Mutation trials on an antibody Fv against an HMA domain-containing protein

Target, an HMA domain-containing protein: MAEQTRIIKIDGMTCGGCVASVHTATAGIDGLTTISIELADNQATVTFDDSLTSAEDIAAAIEDAGFDAIVVNS

Starting Fv, with VH and VL each numbered sequentially: VH: EVQLVESGPALVKPTQTLTLTCSFSGFSLSTDGVGISWIRQPPGKALEWLALIVDQKYEPYITYSSSLKTRLTISKDTSKSQVVLTMTNMDPVDTATYYCARTRLLPGRQLPYFDLWGRGTLVTVSS VL: QPVLTQPPSASGTPGQRVTISCSGSSSNIGSYGVSWYQQVPGTAPKLLIYGNSDRPSGVPDRFSGSKSATSASLAISGLQSEDEADYYCAADIEGSPDLLVFGGGTKLTVL

Modelled complex:
Amino acid sequence: MAEQTRIIKIDGMTCGGCVASVHTATAGIDGLTTISIELADNQATVTFDDSLTSAEDIAAAIEDAGFDAIVVNS
Amino acid sequence: EVQLVESGPALVKPTQTLTLTCSFSGFSLSTDGVGISWIRQPPGKALEWLALIVDQKYEPYITYSSSLKTRLTISKDTSKSQVVLTMTNMDPVDTATYYCARTRLLPGRQLPYFDLWGRGTLVTVSS
Amino acid sequence: QPVLTQPPSASGTPGQRVTISCSGSSSNIGSYGVSWYQQVPGTAPKLLIYGNSDRPSGVPDRFSGSKSATSASLAISGLQSEDEADYYCAADIEGSPDLLVFGGGTKLTVL
């Protein structure tokens, strides 16, 4: 198992309620260990077990919550 | 049955740390989209949101009012069905009724809302 | 400096329709919706409206909410003496990290 840290850019996050919505949307993802959201930078830093999930899976959950999400290449 | 009850001191001295406890029953913080907020209301004045805690699989999600965040700490004790708010360096302007409230967070772009409120507890900061 | 502006007071007679407004500090009020709370003096607030216009169970349908790009409104039809209370809107403010902000409140008097 390998723990990965990736950055996801999130467009459309304008307030604290938006941040709470992103946390709610990702809370059930197996393998996601931390998500740190910085509203001022329009991004989330995610740490996950790459055998269980991916940055793309996490970004898809954020898009299902109504935001645009792009995984930053590392 | 489903309720929240605030408890803590009615009177604190300036500079002291306030600790308030929200005891809840009839629901679980492990339910998706459920959190606890603290809201205060100075006598005769408007409501002010202070803090939110939402339980999550690994670490709770916590956020604070931007104007007060250096003075606030919120935590949970799931074994006791309690949420605790700590506010440091109390001042007479912090005199208010403090409420805890169940916060509903819906999927999508929807404003969180408070569907259940405790009765409130008045905290007076002596001058 | 996020502010939700409500008139400080409103009044009506029993049976009338009364509206209470809520507007942001810009031409756009909250993109994530508005909620409304009733507070009878001496009691805790009670949710009346969420998601702009949805009523929780137990709230009579004479309470209704609406929102435009510049304001939100709470309407109370068939006004009753027990509707005498303070009413608060809550909404997001663009650019604010806070969960939401409350309006200053409107004291409704039933004449």

All structures and binding changes described here are computational predictions, not experimental observations.

Trial 1. VH G33K + G35A is superior to the starting design by the score. Neither CDR-H1 glycine has a steady target contact. The new Lys33 only grazes target Thr24, and Ala35 makes no lasting contact. Elsewhere, VH Lys57 gains a backbone hydrogen bond with target Ala27 and packs against Asp30, while VH Gly108 and Arg109 lose contacts with target Ser21 and Phe67, respectively. The benefit may be indirect, through loop shape, and cannot be assigned to either mutation. This variant becomes the reference.

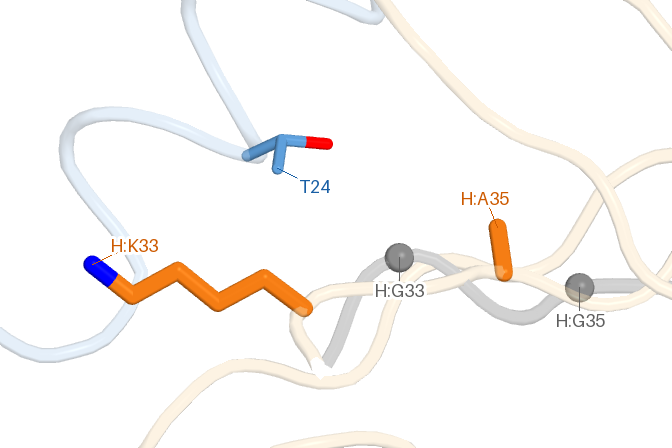
VH G33K + G35A near target Thr24, with old side chains in gray, new ones in orange and target residues in blue. These views use one predicted model apiece and draw its polar contacts as dashes; the text counts only contacts that most of the models share.

Trial 2. For VH L105P + VL Y32Q, the predicted effect is strongly negative. In the reference, VH Leu105 rests against target Ala20, while VL Tyr32 hydrogen-bonds to target Thr14 and packs against Cys15. The variant cannot be placed reliably, so its contacts are unknown. Constraining CDR-H3 with proline or removing the aromatic ring from CDR-L1 could each be responsible.

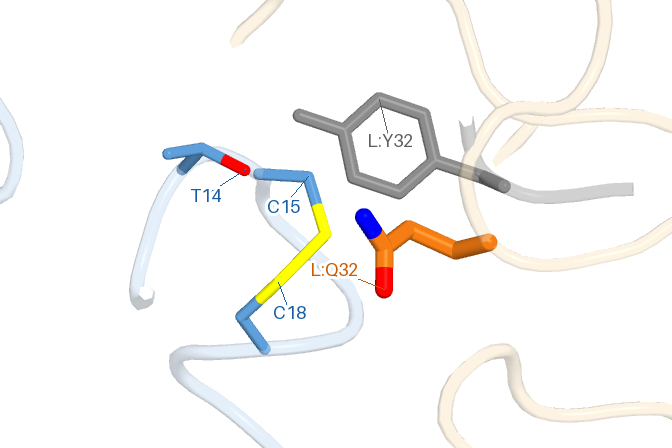
VL Y32Q, overlaid on the reference pose, with target Thr14, Cys15 and Cys18.

Trial 3. VH L52F + Y61H is far inferior by the score. Both positions lie in CDR-H2, where Leu52 lightly touches target Ala20 and Tyr61 covers Val19, Ala20 and His23 on a target helix. No dependable pose emerges for the variant. Phenylalanine may crowd the helix, and the smaller, more polar histidine may cover it less well.

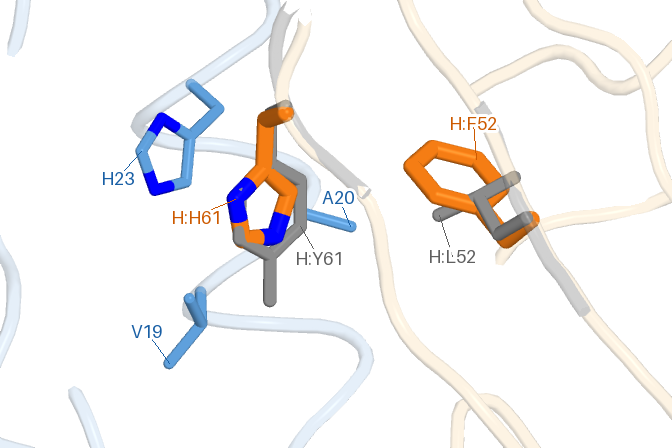
VH L52F + Y61H with target Val19, Ala20 and His23.

Trial 4. VL D92N has a large negative predicted effect. Asp92, in CDR-L3, sits against target Cys15 and hydrogen-bonds to the backbone of Gly17. With asparagine, the binding geometry becomes uncertain. Since the side chains are close in size, a plausible inference is that the carboxylate suits the backbone NH groups at the start of the target helix better than an amide does.

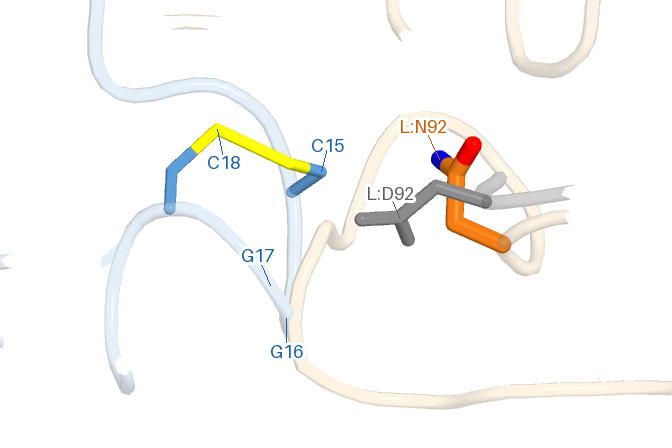
VL D92N, overlaid on the reference pose, with target Cys15 through Cys18.

Trial 5. VH Y61L is far inferior by the score. Tyrosine's packing against target Val19, Ala20 and His23 gives way to a complex too uncertain to interpret. Hydrophobicity alone appears insufficient here, perhaps because branched leucine cannot reproduce the broad, flat face of the ring.

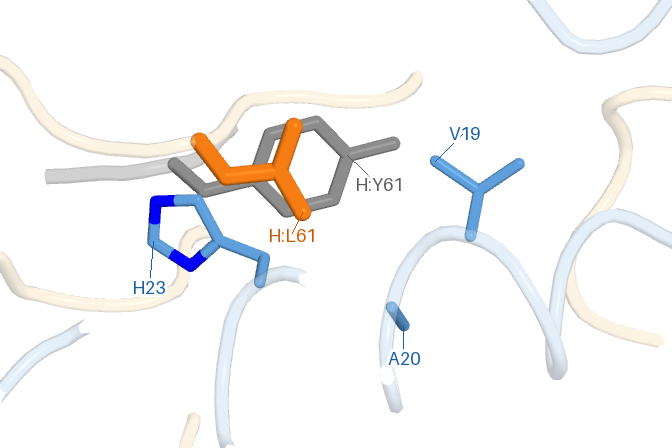
VH Y61L with target Val19, Ala20 and His23.

Trial 6. The predicted effect of VL D92S + S96A is strongly negative. In the reference, Asp92 contacts target Cys15 and Gly17, and Ser96 shares a backbone hydrogen bond with target Gly16. The variant has no trustworthy placement. Alanine could in principle keep a backbone bond, so trial 4 makes the loss of aspartate the likelier cause, although the mutations are not separated.

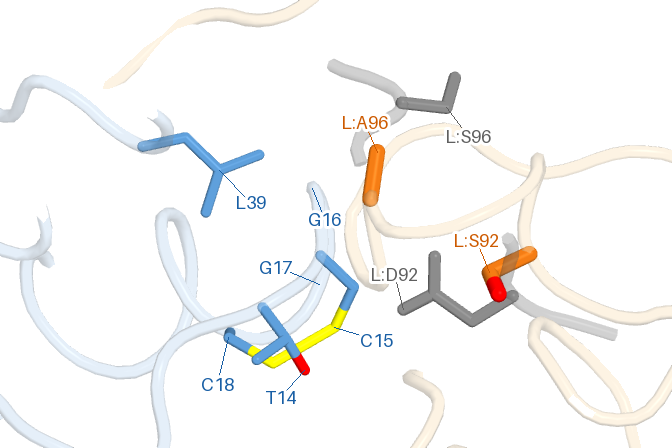
VL D92S + S96A, overlaid on the reference pose, with target Thr14 through Cys18 and Leu39.

Trial 7. VL D98L is inferior by the score, by a wide margin. Asp98 of CDR-L3 only brushes target Gly16 and Gly17, yet the leucine variant cannot be positioned with confidence. Such light contacts do not explain the loss. Aspartate may help shape the loop or suit the polar surroundings.

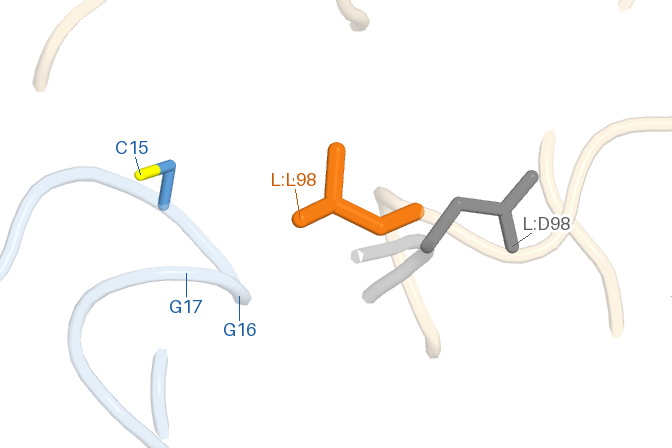
VL D98L with target Cys15, Gly16 and Gly17.

Trial 8. On its own, VH Y61H has a negative predicted effect. Histidine packs against target His23 and hydrogen-bonds to it, and VH Gln56 gains a bond to that residue's backbone, but tyrosine's packing against target Val19 and Ala20 is gone. The new polar contacts apparently do not repay the lost nonpolar coverage. The loss is milder than in trial 3, suggesting that L52F adds harm there.

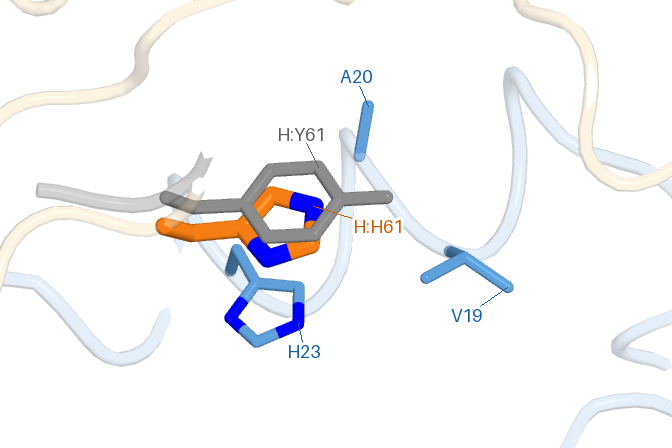
VH Y61H with target Val19, Ala20 and His23.

Trial 9. VH Q56K + L111G is superior by the score. In CDR-H2, Lys56 keeps glutamine's hydrogen bond to target His23 and its packing against Ala27, though it no longer packs against His23. Position 111 in CDR-H3 has no steady contact before or after. Target Thr14 gains hydrogen bonds from VH Arg109 and VL Glu94, while its backbone loses one with VL Tyr32. Added positive charge or a freer CDR-H3 could be helping. Both mutations enter the reference.

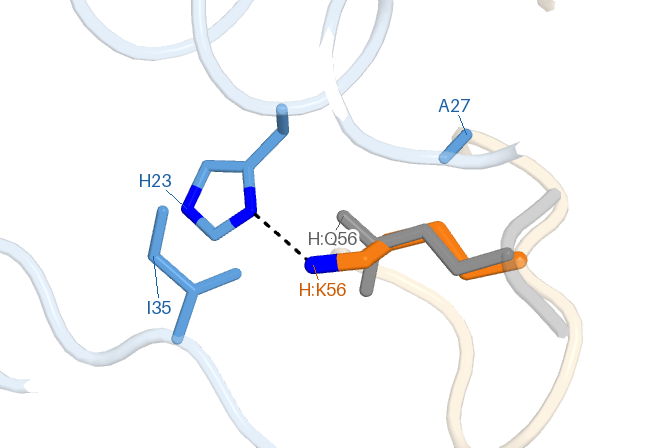
VH Q56K with target His23, Ala27 and Ile35.

Trial 10. For VL Y32F + D92I, the predicted effect is negative. Phe32 still lies against target Cys15 but lacks the hydroxyl to bond with Thr14. Ile92 packs against target Cys15 and Gly17 without aspartate's hydrogen bond. The missing polar contacts probably account for the decline, while retained packing may explain why it is milder than with D92N, albeit from a different reference.

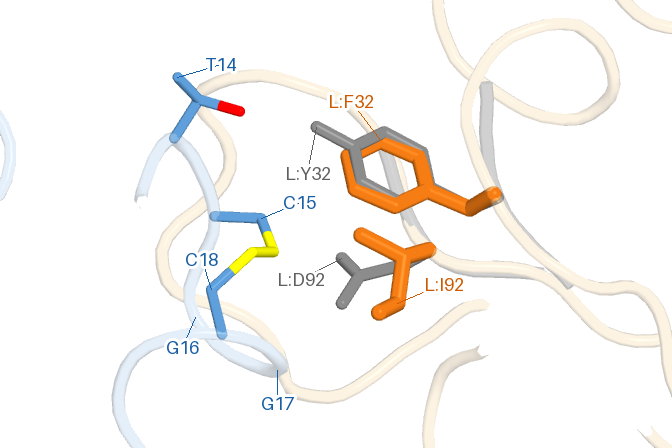
VL Y32F + D92I with target Thr14 through Cys18.

Trial 11. VH K56R + K57E is about level with the reference by the score and is not adopted. Arg56 stays against target Ala27 and exchanges lysine's bond to His23 for bonds to the His23 backbone and Thr26. At position 57, a salt bridge with target Asp30 becomes a close pairing of negative charges. A gain from arginine may be cancelling a penalty from glutamate.

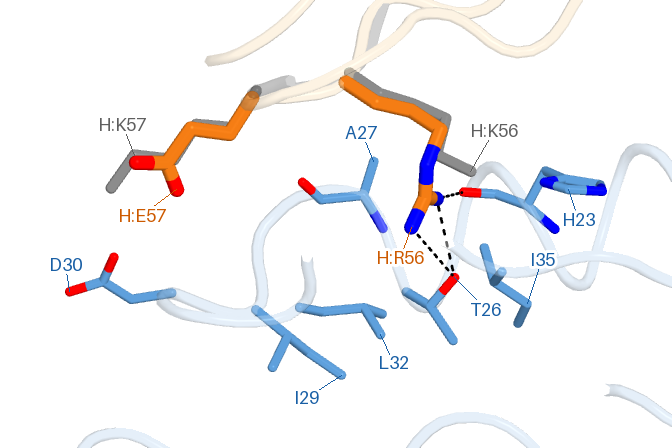
VH K56R + K57E with target residues including His23, Thr26, Ala27 and Asp30.

Trial 12. VL S31K has a positive predicted effect. Neither serine nor lysine at this CDR-L1 position contacts the target steadily. Hydrogen bonds disappear elsewhere, from VH Leu106 to target Ser21 and from VH Arg109 and VL Glu94 to target Thr14, so the contacts do not explain the gain. Longer-range attraction to the acidic target is one possibility. The reference now includes S31K.

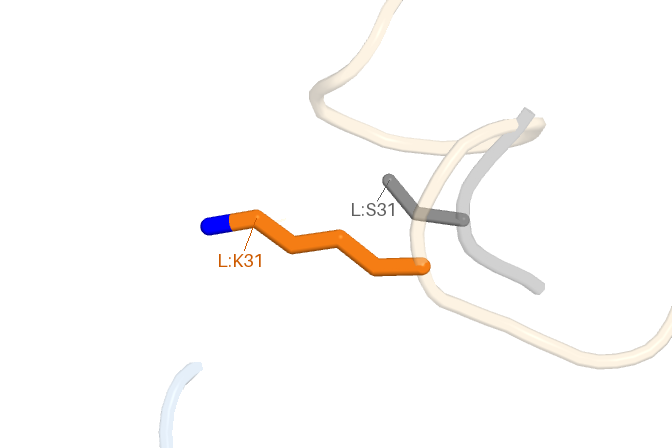
VL S31K, with no target residue near enough to be drawn.

Trial 13. VH L106H + VL D92T is far inferior by the score. Leu106 of CDR-H3 nestles against target Thr24, Ala25 and Ala65, whereas histidine only skims Ser21 and Ala65. VL Thr92 keeps contact with target Cys15 but loses the bond to Gly17. VH Val54 and Tyr58 also lose contacts with target Thr24 and Gly31, respectively. Both poorer nonpolar packing and the missing aspartate probably contribute.

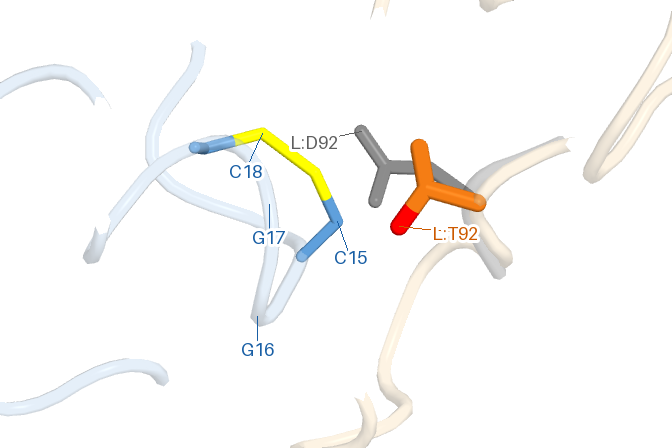
VL D92T with target Cys15 through Cys18.

Trial 14. The predicted effect of VH D55N + Y61S is strongly negative. Asp55 of CDR-H2 has only marginal contact with target Ala27, while Tyr61 spans target Val19, Ala20 and His23. The variant yields no reliable pose. Losing the ring is the likelier cause, given trials 5 and 8, but D55N may contribute.

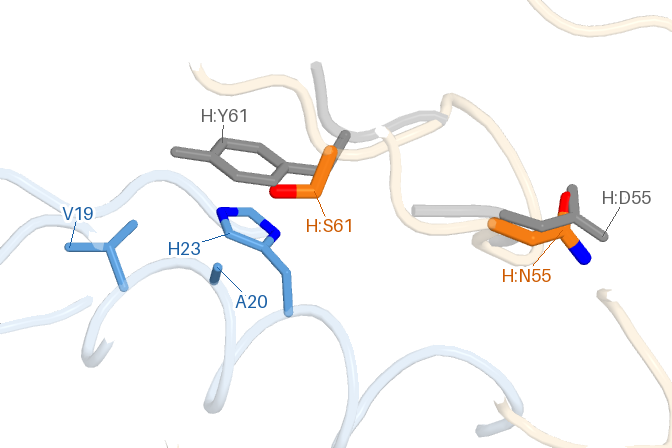
VH D55N + Y61S, overlaid on the reference pose, with target Val19, Ala20 and His23.

Trial 15. By the score, VH Y58H + VL D98S is far inferior. Tyr58 of CDR-H2 lies along target Gly31, Leu32 and Thr33 and bonds to the Gly31 backbone. Histidine bonds to the Leu32 backbone instead and packs only against Thr33, and VH Val54 loses its packing with target Thr24. VL Ser98 grazes target Gly16 and Gly17 as aspartate does. Reduced ring coverage may matter, but trial 7 cautions against assuming D98S is harmless.

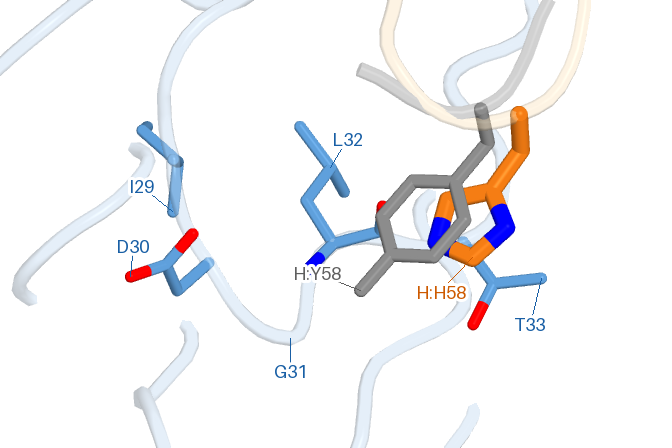
VH Y58H with target Ile29 through Thr33.

Trial 16. VH P107L + VL S96Y has a large negative predicted effect. In CDR-H3, Leu107 keeps proline's faint contact with target Ala65 and also brushes Asp64. VL Tyr96 retains serine's backbone bond with target Gly16. These similar contacts leave the result unexplained, though lost loop rigidity or added bulk could be involved.

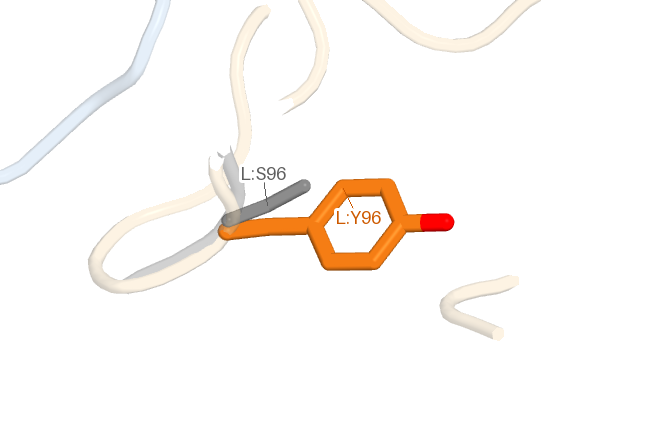
VL S96Y, with no target residue near enough to be drawn.

Trial 17. VH Y58D + L105P is far inferior by the score. Asp58 loses tyrosine's bond to target Gly31 and scarcely reaches Leu32 and Thr33. Pro105 packs against target Ser21 and Thr24 but gives up leucine's contact with Ala20 and its backbone bond to Ser21. Both mutations plausibly hurt: aspartate is short and brings negative charge toward target Asp30, while proline restricts the backbone and lacks an NH.

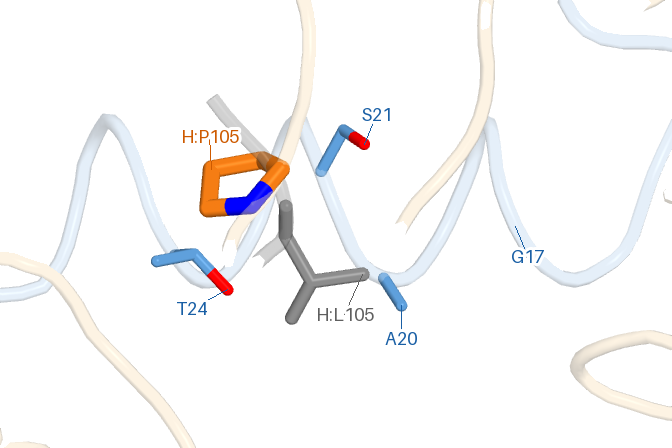
VH L105P with target Gly17, Ala20, Ser21 and Thr24.

The best design is the reference from trial 12, carrying VH G33K + G35A + Q56K + L111G and VL S31K. It is far superior to the start by the score, and its interface is predicted with moderate confidence.

Final sequences: VH: EVQLVESGPALVKPTQTLTLTCSFSGFSLSTDKVAISWIRQPPGKALEWLALIVDKKYEPYITYSSSLKTRLTISKDTSKSQVVLTMTNMDPVDTATYYCARTRLLPGRQGPYFDLWGRGTLVTVSS VL: QPVLTQPPSASGTPGQRVTISCSGSSSNIGKYGVSWYQQVPGTAPKLLIYGNSDRPSGVPDRFSGSKSATSASLAISGLQSEDEADYYCAADIEGSPDLLVFGGGTKLTVL

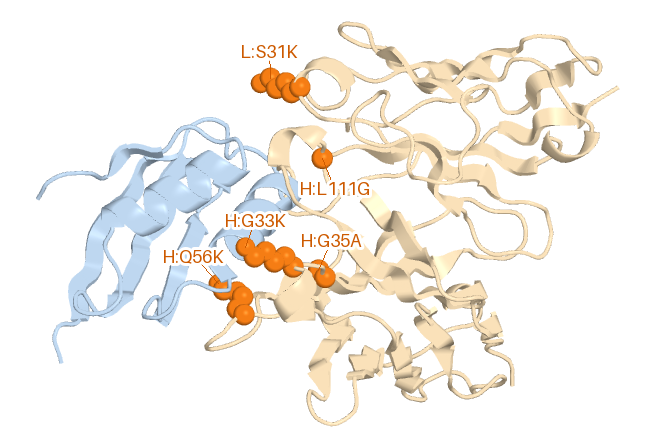
The whole final complex, with the target in pale blue, the binder in pale orange and side chains that differ from the start as orange spheres.

Against this target, the predictions favor broad aromatic and aliphatic coverage of the helix and its neighbors. Tyrosine is preferred at VH 61, over target Val19, Ala20 and His23. Paired mutations also suggest keeping VH Tyr58 along target Gly31 to Thr33, and VH Leu105 and Leu106 against target Ala20, Thr24, Ala25 and Ala65. VH Lys56 and Lys57 supply long, basic side chains for target His23 and Asp30.

From target Thr14 to Gly17, the predictions favor specific hydrogen bonding, through the carboxylate of VL Asp92, probably the hydroxyl of VL Tyr32, and the backbone of VL Gly95 and Ser96. VL Asp98 is worth keeping despite its light contact.

Every gain in predicted binding includes a new lysine and leaves these tyrosines, leucines and aspartates in place, although only VL S31K isolates the lysine. The predictions disfavor shrinking the interface tyrosines, replacing VL Asp92 or Asp98 and, less certainly, putting proline at VH 105 or histidine at VH 106.